Designing a minibinder against a ParB N-terminal domain protein

A tryptophan sits on a strand at the chosen site of this ParB N-terminal domain-containing protein from Bacillota. The site also takes in a helix with glycines and charged side chains, and a loop bearing adjacent tyrosines.

Target sequence: MRKNKKFTFSVEEARWYGSNHKIEQWVHSFLTTIGNNRGFSDGLKLQKRYWLGPVLCDLNMFGRCCGPEDGLKYYEPLLNFEERVKKMQLSIRDGWEVPPLIVNHNKGKFELNDGNHRYEALRRLDIHMYWVIFWDSDNHLHTLKERIKR

Starting binder, 66 residues: MTRTRTFTLLDGRTVTVTVTEEGPVYRVRYSYDDDDDDDDTTDFPINADPDDDDDEFFRYFLFGPN

Predicted structure:
């Protein structure tokens, strides 16, 4: 039986894949396994996408698109959202290094596709800088490098 | 209400997305042509505009929440 490489889904692993120009492979492996977001993995495969990251970013550069608040693109009932975020907060406090957030860039605008509960948990723990993987349907991510350098 | 659409992925596989309105949610089924019965379902609380054209409506469920 041939043993294939197993993903750990750590930030260190994601950074290795990013440095080796293979971050898209890592993202799909994540989304179809522990990320449990197969729909997004399929959406990414509809056309060629461009990738940057993981890079350490100020989380105030973007916001959640999922939750109980009015006006968010994706609604989640308050009790469900709170249960997931609080469980995440406890895991992070206990030492779990959550995977990088996955964020769309489109002409200067951002959408947080995967990591809405992790984002909120990080913010509640006063963690304002975290690892982000950006993707774009156009080749425009070079415009972000000056904004996220540091 | 039930809406369905099939997409061709870059690797040549197809995914069929079936969206059924069930009470307060859209129940979304993702079906694949290369699996015998490996469908995946997800419920989305209703927040998509049913009057959107098919591209906008179905893209809502293909870039959905974490």
């Amino acid at each position: 039986m041939r043993k294939n490489k197993k993903f750990t889904f750590s930030v260190e692993e994601a950074r290795w894949y990013g440095s080796n120009h293979k971050i898209e492979q890592w993202v799909h492996s994540f989304l179809t396994t522990i990320g449990n977001n197969r729909g997004f993995s399929d959406g990414l495969k509809l056309q060629k996408r461009y990738w940057l990251g993981p890079v350490l970013c100020d989380l105030n550069m973007f916001g959640r698109c999922c939750g109980p608040e009015d006006g968010l693109k994706y609604y989640e009932p308050l009790l469900n959202f709170e249960e997931r975020v609080k469980k995440m907060q406890l895991s992070i406090r206990d030492g779990w290094e959550v995977p990088p957030l996955i964020v769309n860039h489109n002409k200067g605008k951002f959408e947080l596709n995967d990591g809405n509960h992790r984002y909120e948990a990080l913010r509640r723990l006063d963690i304002h800088m975290y690892w982000v993987i950006f993707w774009d349907s156009d080749n425009h991510l070079h415009t972000l490098k000056e904004r996220i350098k540091r | 209400m039930t809406r369905t659409r099939t997409f061709t992925l870059l690797d040549g596989r197809t995914v069929t997305v079936t969206v059924t309105e069930e009470g307060p949610v859209y129940r979304v089924r993702y079906s694949y042509d290369d699996d015998d019965d490996d469908d995946d379902t997800t419920d989305f609380p209703i927040n998509a505009d049913p009057d959107d054209d098919d591209d906008e409506f179905f893209r809502y469920f293909l870039f959905g929440p974490n």

The structures and binding effects described here, however plausible, are computed rather than measured. Each variant is made from the best design so far, called the reference, and compared with it. Mutated residues always belong to the binder, and the residues they touch to the target.

The first variant combines Asp40→Val, on a strand grazing Arg38, with Ala48→Pro, at a loop position without steady contact. It is predicted to bind more tightly and becomes the reference. Val40 packs on Arg38 and Pro48 on Tyr75, though binder Asn47 leaves that ring. Nonpolar contact with the arginine's stem or the tyrosine may explain the gain.

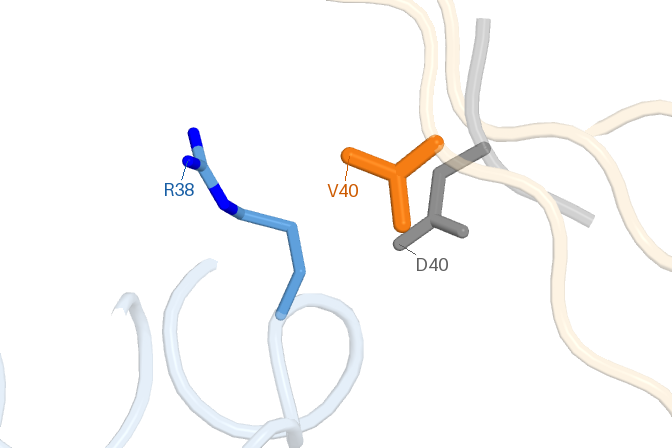
Asp40→Val beside target Arg38, with the old side chain gray, the new one orange and the target blue. Throughout, dashed lines are the polar contacts of just the one model drawn; the text follows the consensus of the predictions, so the two can differ.

Next come Tyr60→Trp, Leu62→Ser and Asn66→Trp. Tyr60 packs on Tyr74, Leu62 on Gly39, and Asn66 hydrogen-bonds to Asn36, Arg84, Asn113 and Gly115. Predicted affinity falls sharply. Trp60 shifts to Lys73, Ser62 only grazes the target helix, and Trp66 loses those hydrogen bonds, perhaps because it is too bulky for this polar spot.

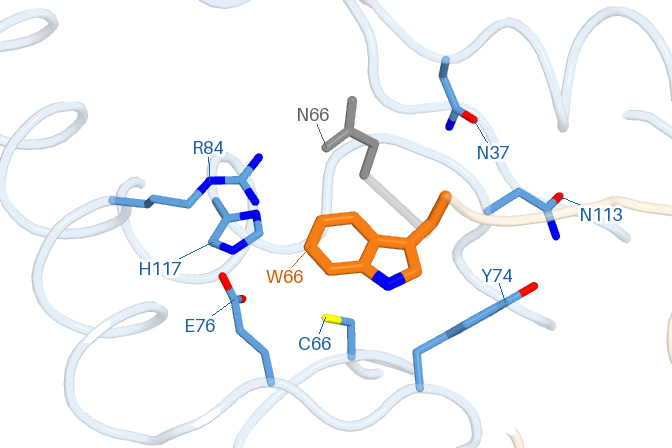
Asn66→Trp among target residues including Asn37, Arg84 and Asn113.

Leu10→Phe changes a loop residue that bonds backbone to backbone with Lys45 and packs on Gln47, while Tyr60→Asn removes the ring against Tyr74. The variant comes out far behind in the prediction. Both new residues keep their partners, and binder Val40 leaves Arg38, which hardly explains so large a drop.

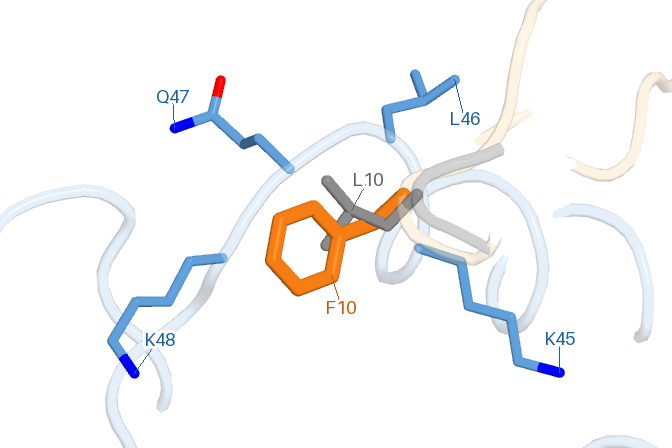
Leu10→Phe beside target Lys45, Leu46, Gln47 and Lys48.

Pro45→Met, on a strand against Tyr75 and Pro77, is tried with Leu62→Ala over Gly39 and Asn66→Ser in the polar terminal site. Predicted affinity is about the same, and the reference stands. Met45 adds a backbone bond to Tyr75, Ala62 makes only glancing contact, and Ser66 keeps the backbone bonds to Asn113 and Gly115. Gains and losses may cancel.

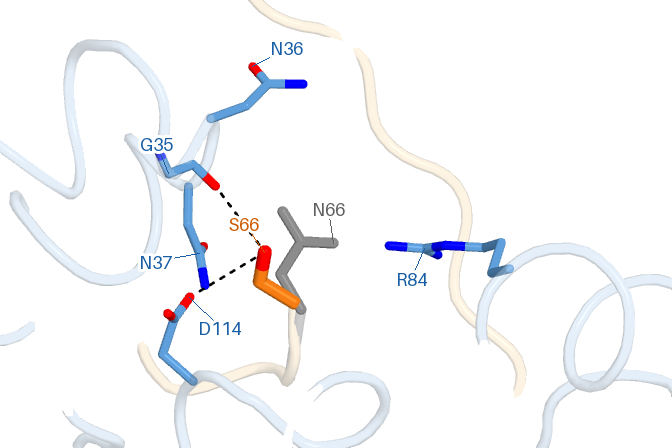
Asn66→Ser near target Gly35, Asn36, Asn37 and Arg84.

Tyr60→Ile, Leu62→Asn and Phe63→Lys alter the binder helix where it meets Tyr74, Gly39 and, through Phe63, the patch of Phe40, Gly43 and Trp135. This variant is predicted to bind much more weakly. No reliable bound arrangement emerges. A charge facing that hydrophobic patch is a likely culprit, though it is not tested alone.

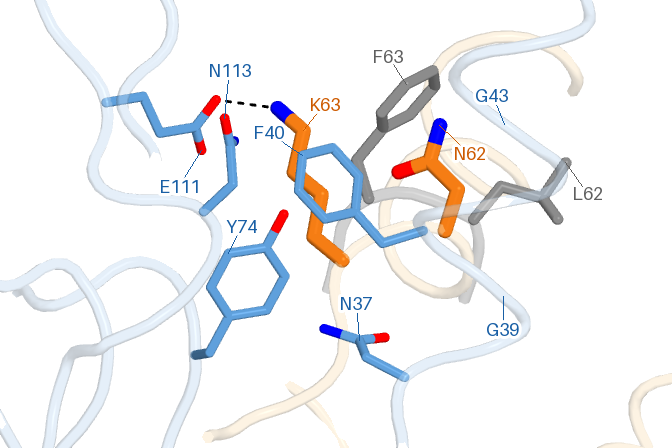
Phe63→Lys and Leu62→Asn, with target residues including Gly39, Phe40 and Gly43.

Tyr30→His replaces a strand residue lying on Gly39, and Ile46→Tyr a loop residue brushing Tyr75. The pair lands far behind in the prediction. His30 still meets Gly39 and Tyr46 still only brushes Tyr75, so the contacts leave the loss unexplained.

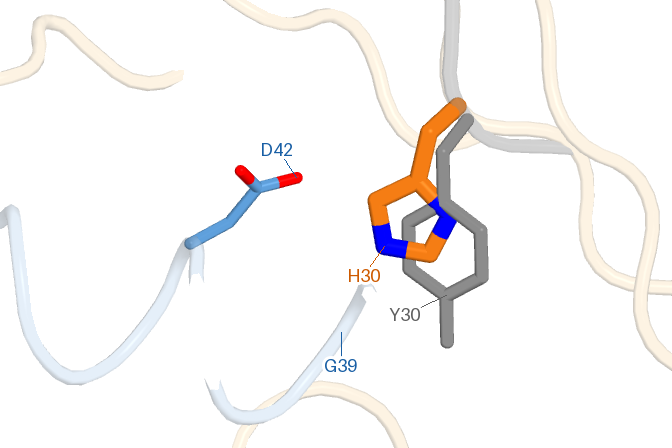
Tyr30→His near target Gly39 and Asp42.

Tyr30→Asn and Tyr60→Met remove the rings on Gly39 and Tyr74, respectively. Predicted affinity drops steeply. Met60 keeps Tyr74 and adds a backbone hydrogen bond, but Asn30 scarcely reaches the target. Glycine leaves a helix surface open, and a broad tyrosine may cover it better than histidine or asparagine.

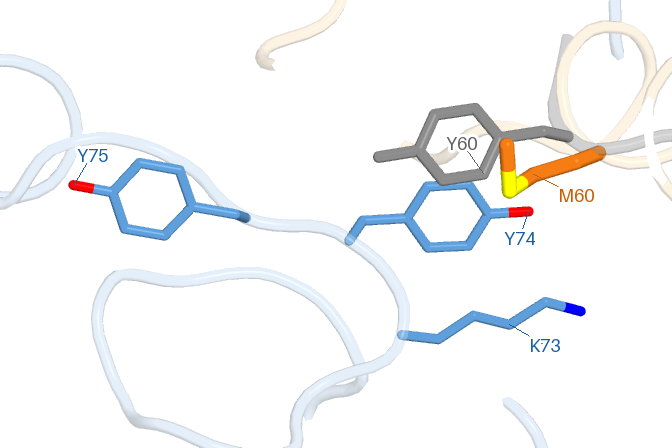
Tyr60→Met beside target Lys73, Tyr74 and Tyr75.

Thr42→Gln lengthens a strand residue with no steady contact, and Asn47→His changes a loop residue bonded to the Lys73 backbone. The variant comes out ahead in the prediction, and both mutations are carried forward. Gln42 reaches the Asn36 backbone, while His47 bonds to the Leu72 and Lys73 backbones and packs on Tyr74 and Tyr75. A polar ring seems suited to a loop offering both backbone and aromatic surface.

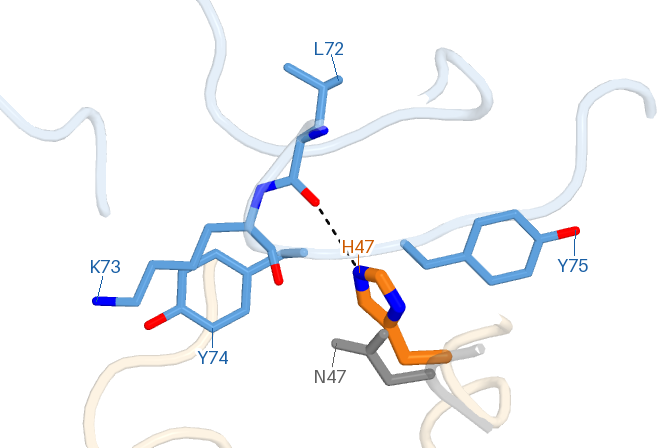
Asn47→His beside target Leu72, Lys73, Tyr74 and Tyr75.

Val40→Asp and His47→Asn restore the starting residues against Arg38 and the tyrosine loop. The result is predicted to bind more weakly. Asp40 forms a salt bridge with Arg38, but Asn47 merely skims Tyr75. An exposed ion pair may not repay the loss of the histidine's contacts.

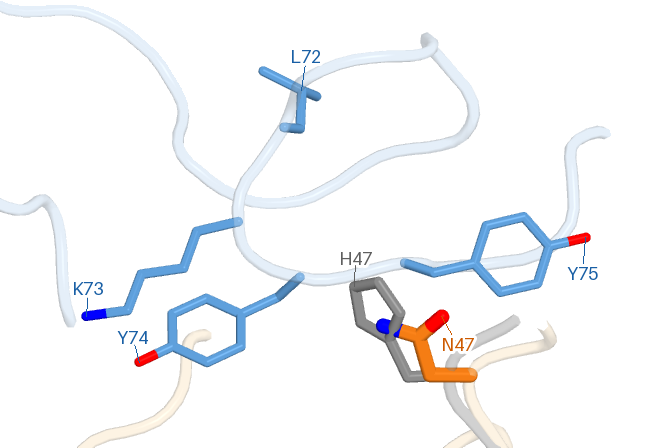
His47→Asn beside target Leu72, Lys73, Tyr74 and Tyr75.

Leu9→Asn alters a strand residue on Lys45, and Phe63→Leu the ring against Phe40, Gly43, Leu46 and Trp135. Predicted affinity falls. Asn9 touches Lys45 and Leu46, while Leu63 keeps most of its patch but loses Leu46. Leucine may fill that space less fully than phenylalanine.

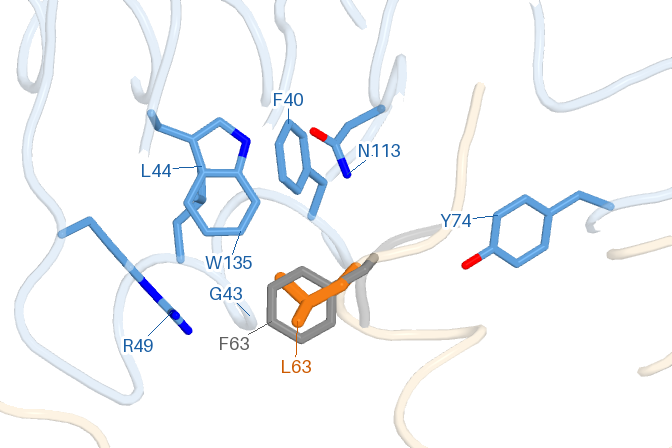
Phe63→Leu among target residues including Phe40, Gly43 and Trp135.

Arg13→Ile removes a positive charge near Lys45. With it come Tyr60→Arg, where the tyrosine packs on Tyr74 and bonds to the Tyr75 backbone, and Asn66→Thr in the terminal hydrogen-bond network. The variant is predicted to bind more tightly and becomes the reference. Ile13 has no steady contact, Arg60 packs on Tyr74, and Thr66 keeps Asn36, Asn37 and Arg84. Binder Asp37 also gains a salt bridge to Arg38. Relief of repulsion or an arginine against an aromatic face could help, but neither is isolated.

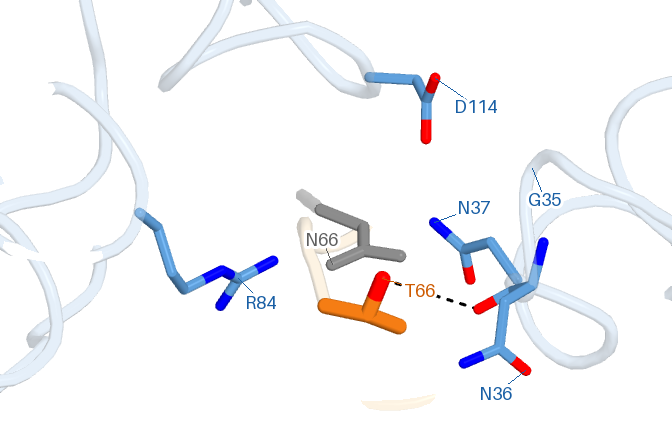
Asn66→Thr near target Gly35, Asn36, Asn37 and Arg84.

Tyr32→Glu replaces a strand residue that packs on and hydrogen-bonds to Arg38 and Asp42, and Asp37→Pro changes the loop residue paired with Arg38. The design comes out behind in the prediction. Glu32 hardly touches Arg38 and Pro37 has no steady partner, so a looser hold on that arginine is a likely cause.

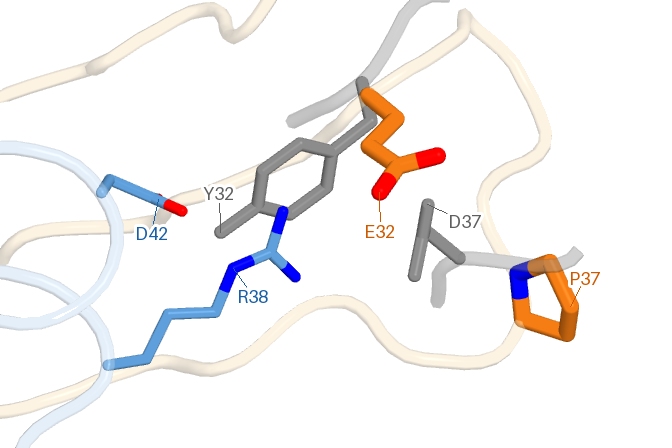
Tyr32→Glu and Asp37→Pro near target Arg38 and Asp42.

Leu9→Phe and Ile46→Phe put rings where leucine packs on Asp42 and Lys45 and isoleucine brushes Tyr75. Predicted binding is much weaker. Phe9 adds Leu46 and Phe46 packs on both tyrosines, but binder Pro45 leaves Pro77, Pro48 leaves Tyr75, and the salt bridge to Arg38 goes. The added bulk may displace neighbouring contacts.

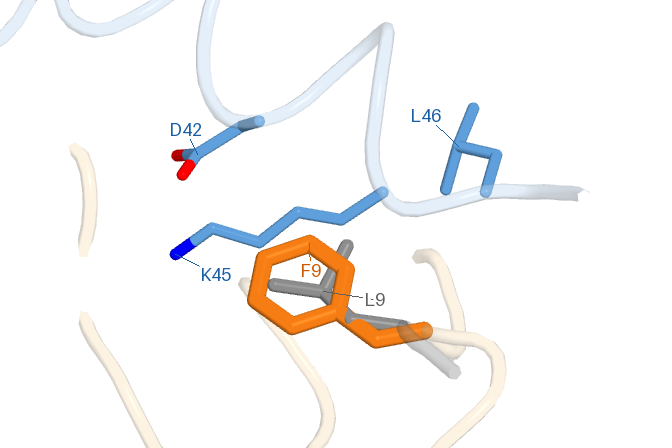
Leu9→Phe beside target Asp42, Lys45 and Leu46.

Asp37→Asn neutralises the partner of Arg38, while Gly64→Ser adds a side chain where the binder backbone bonds to Asn37. Predicted affinity declines. The salt bridge becomes a hydrogen bond, and Ser64 touches Tyr74 as binder Phe63 loses Arg49 and Asn113. Either the lost charge or a disturbed loop could be responsible.

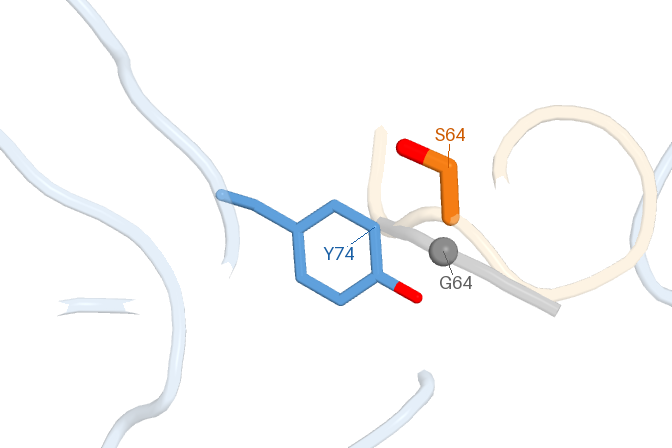
Gly64→Ser beside target Tyr74.

Tyr32→Gln and Gly64→Gln revisit the ring on Arg38 and Asp42 and the glycine bonded to Asn37. This variant is predicted to bind more weakly. Gln32 keeps only part of the tyrosine's contacts, Gln64 reaches Tyr74, and binder Phe63 again loses Arg49. Glycine may allow a backbone shape that seats its neighbour better.

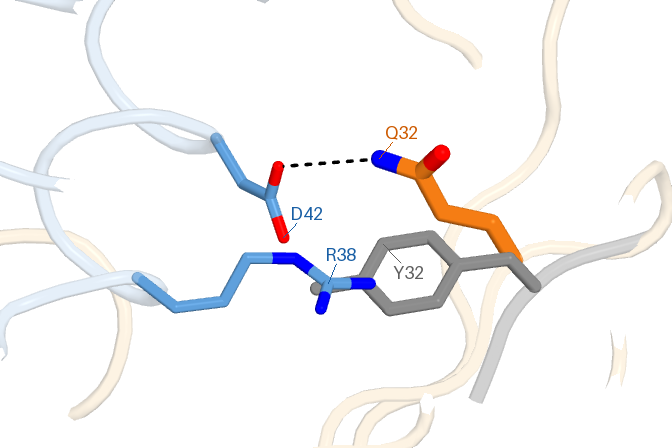
Tyr32→Gln near target Arg38 and Asp42.

Pro48→Met, Leu62→Thr and Pro65→Leu change residues packed on Tyr75, on Gly43, and on Cys66 and Tyr74, respectively. The prediction puts this variant far behind. Met48 loses steady contact, Thr62 makes a backbone bond to Gly43, and Leu65 meets Cys65, Tyr74 and Asn113. Removing the prolines may loosen the loops they shape.

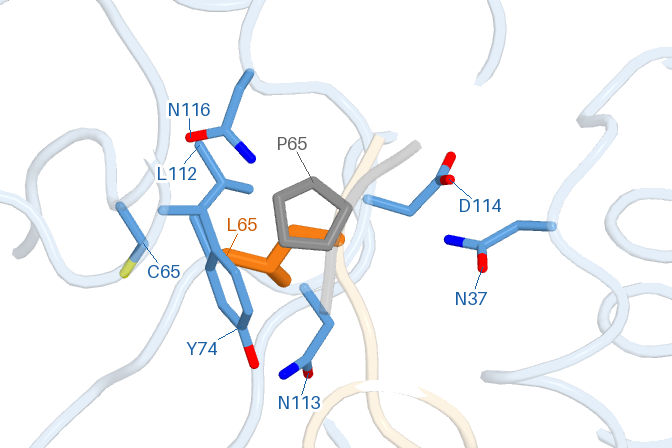
Pro65→Leu among target residues including Cys65, Tyr74 and Asn113.

Leu10→Glu, at the contact with Lys45 and Gln47, is paired with Leu62→Ile over Gly43. Predicted affinity falls. Glu10 adds a bond to the Lys48 backbone and Ile62 adds packing on Asp42, but the salt bridge to Arg38 disappears, as do the binder's backbone bonds to Asn37 and Asn113. A small shift of the binder may cost more than these additions return.

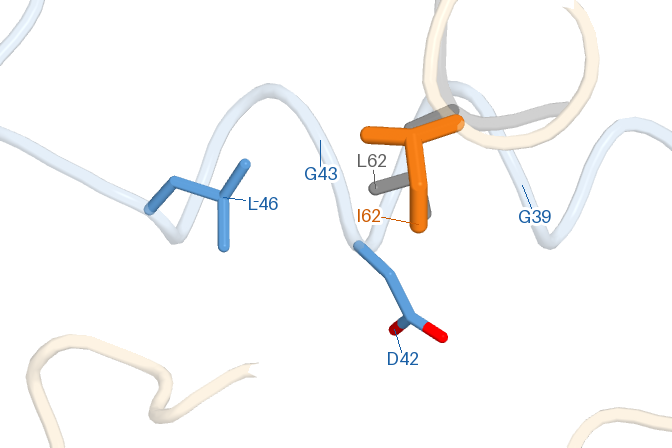
Leu62→Ile beside target Gly39, Asp42, Gly43 and Leu46.

The best design overall carries Arg13→Ile, Asp40→Val, Thr42→Gln, Asn47→His, Ala48→Pro, Tyr60→Arg and Asn66→Thr. It is predicted to bind far more tightly than the start, with a confidently modelled interface.

Final sequence: MTRTRTFTLLDGITVTVTVTEEGPVYRVRYSYDDDDDDDVTQDFPIHPDPDDDDDEFFRRFLFGPT

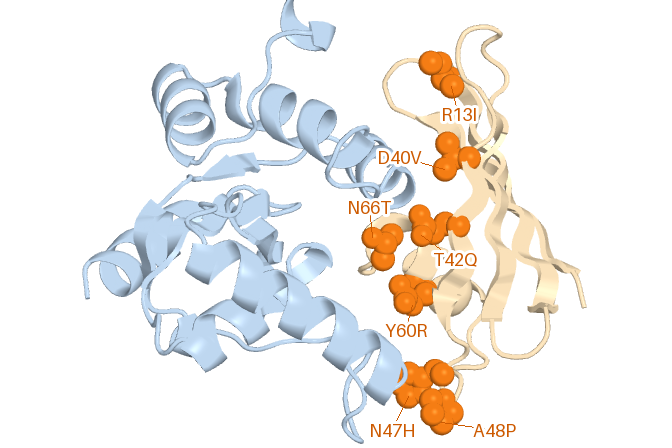
The final complex, with the target pale blue, the binder pale orange and the changed side chains as orange spheres.

Because every variant combines mutations, preferences at single positions remain inferences. The predictions favor a large hydrophobic ring, binder Phe63, against target Phe40, Gly43 and Trp135. Along the target helix they favor binder Tyr30 over Gly39, Tyr32 across Arg38 and Asp42, and Asp37 and Val40 meeting the charge and stem of Arg38. Binder leucines 9, 10 and 62 cover the rest of that helix and its end.

Around target Tyr74 and Tyr75, the predictions favor binder His47, Arg60 and prolines at 45, 48 and 65. The binder's tail does best with glycine at 64 and a small polar residue at 66. The things to avoid appear to be charge at binder position 63, positive charge near target Lys45, aromatic bulk at binder positions 46 and 66, and smaller polar replacements for Tyr30 and Tyr32.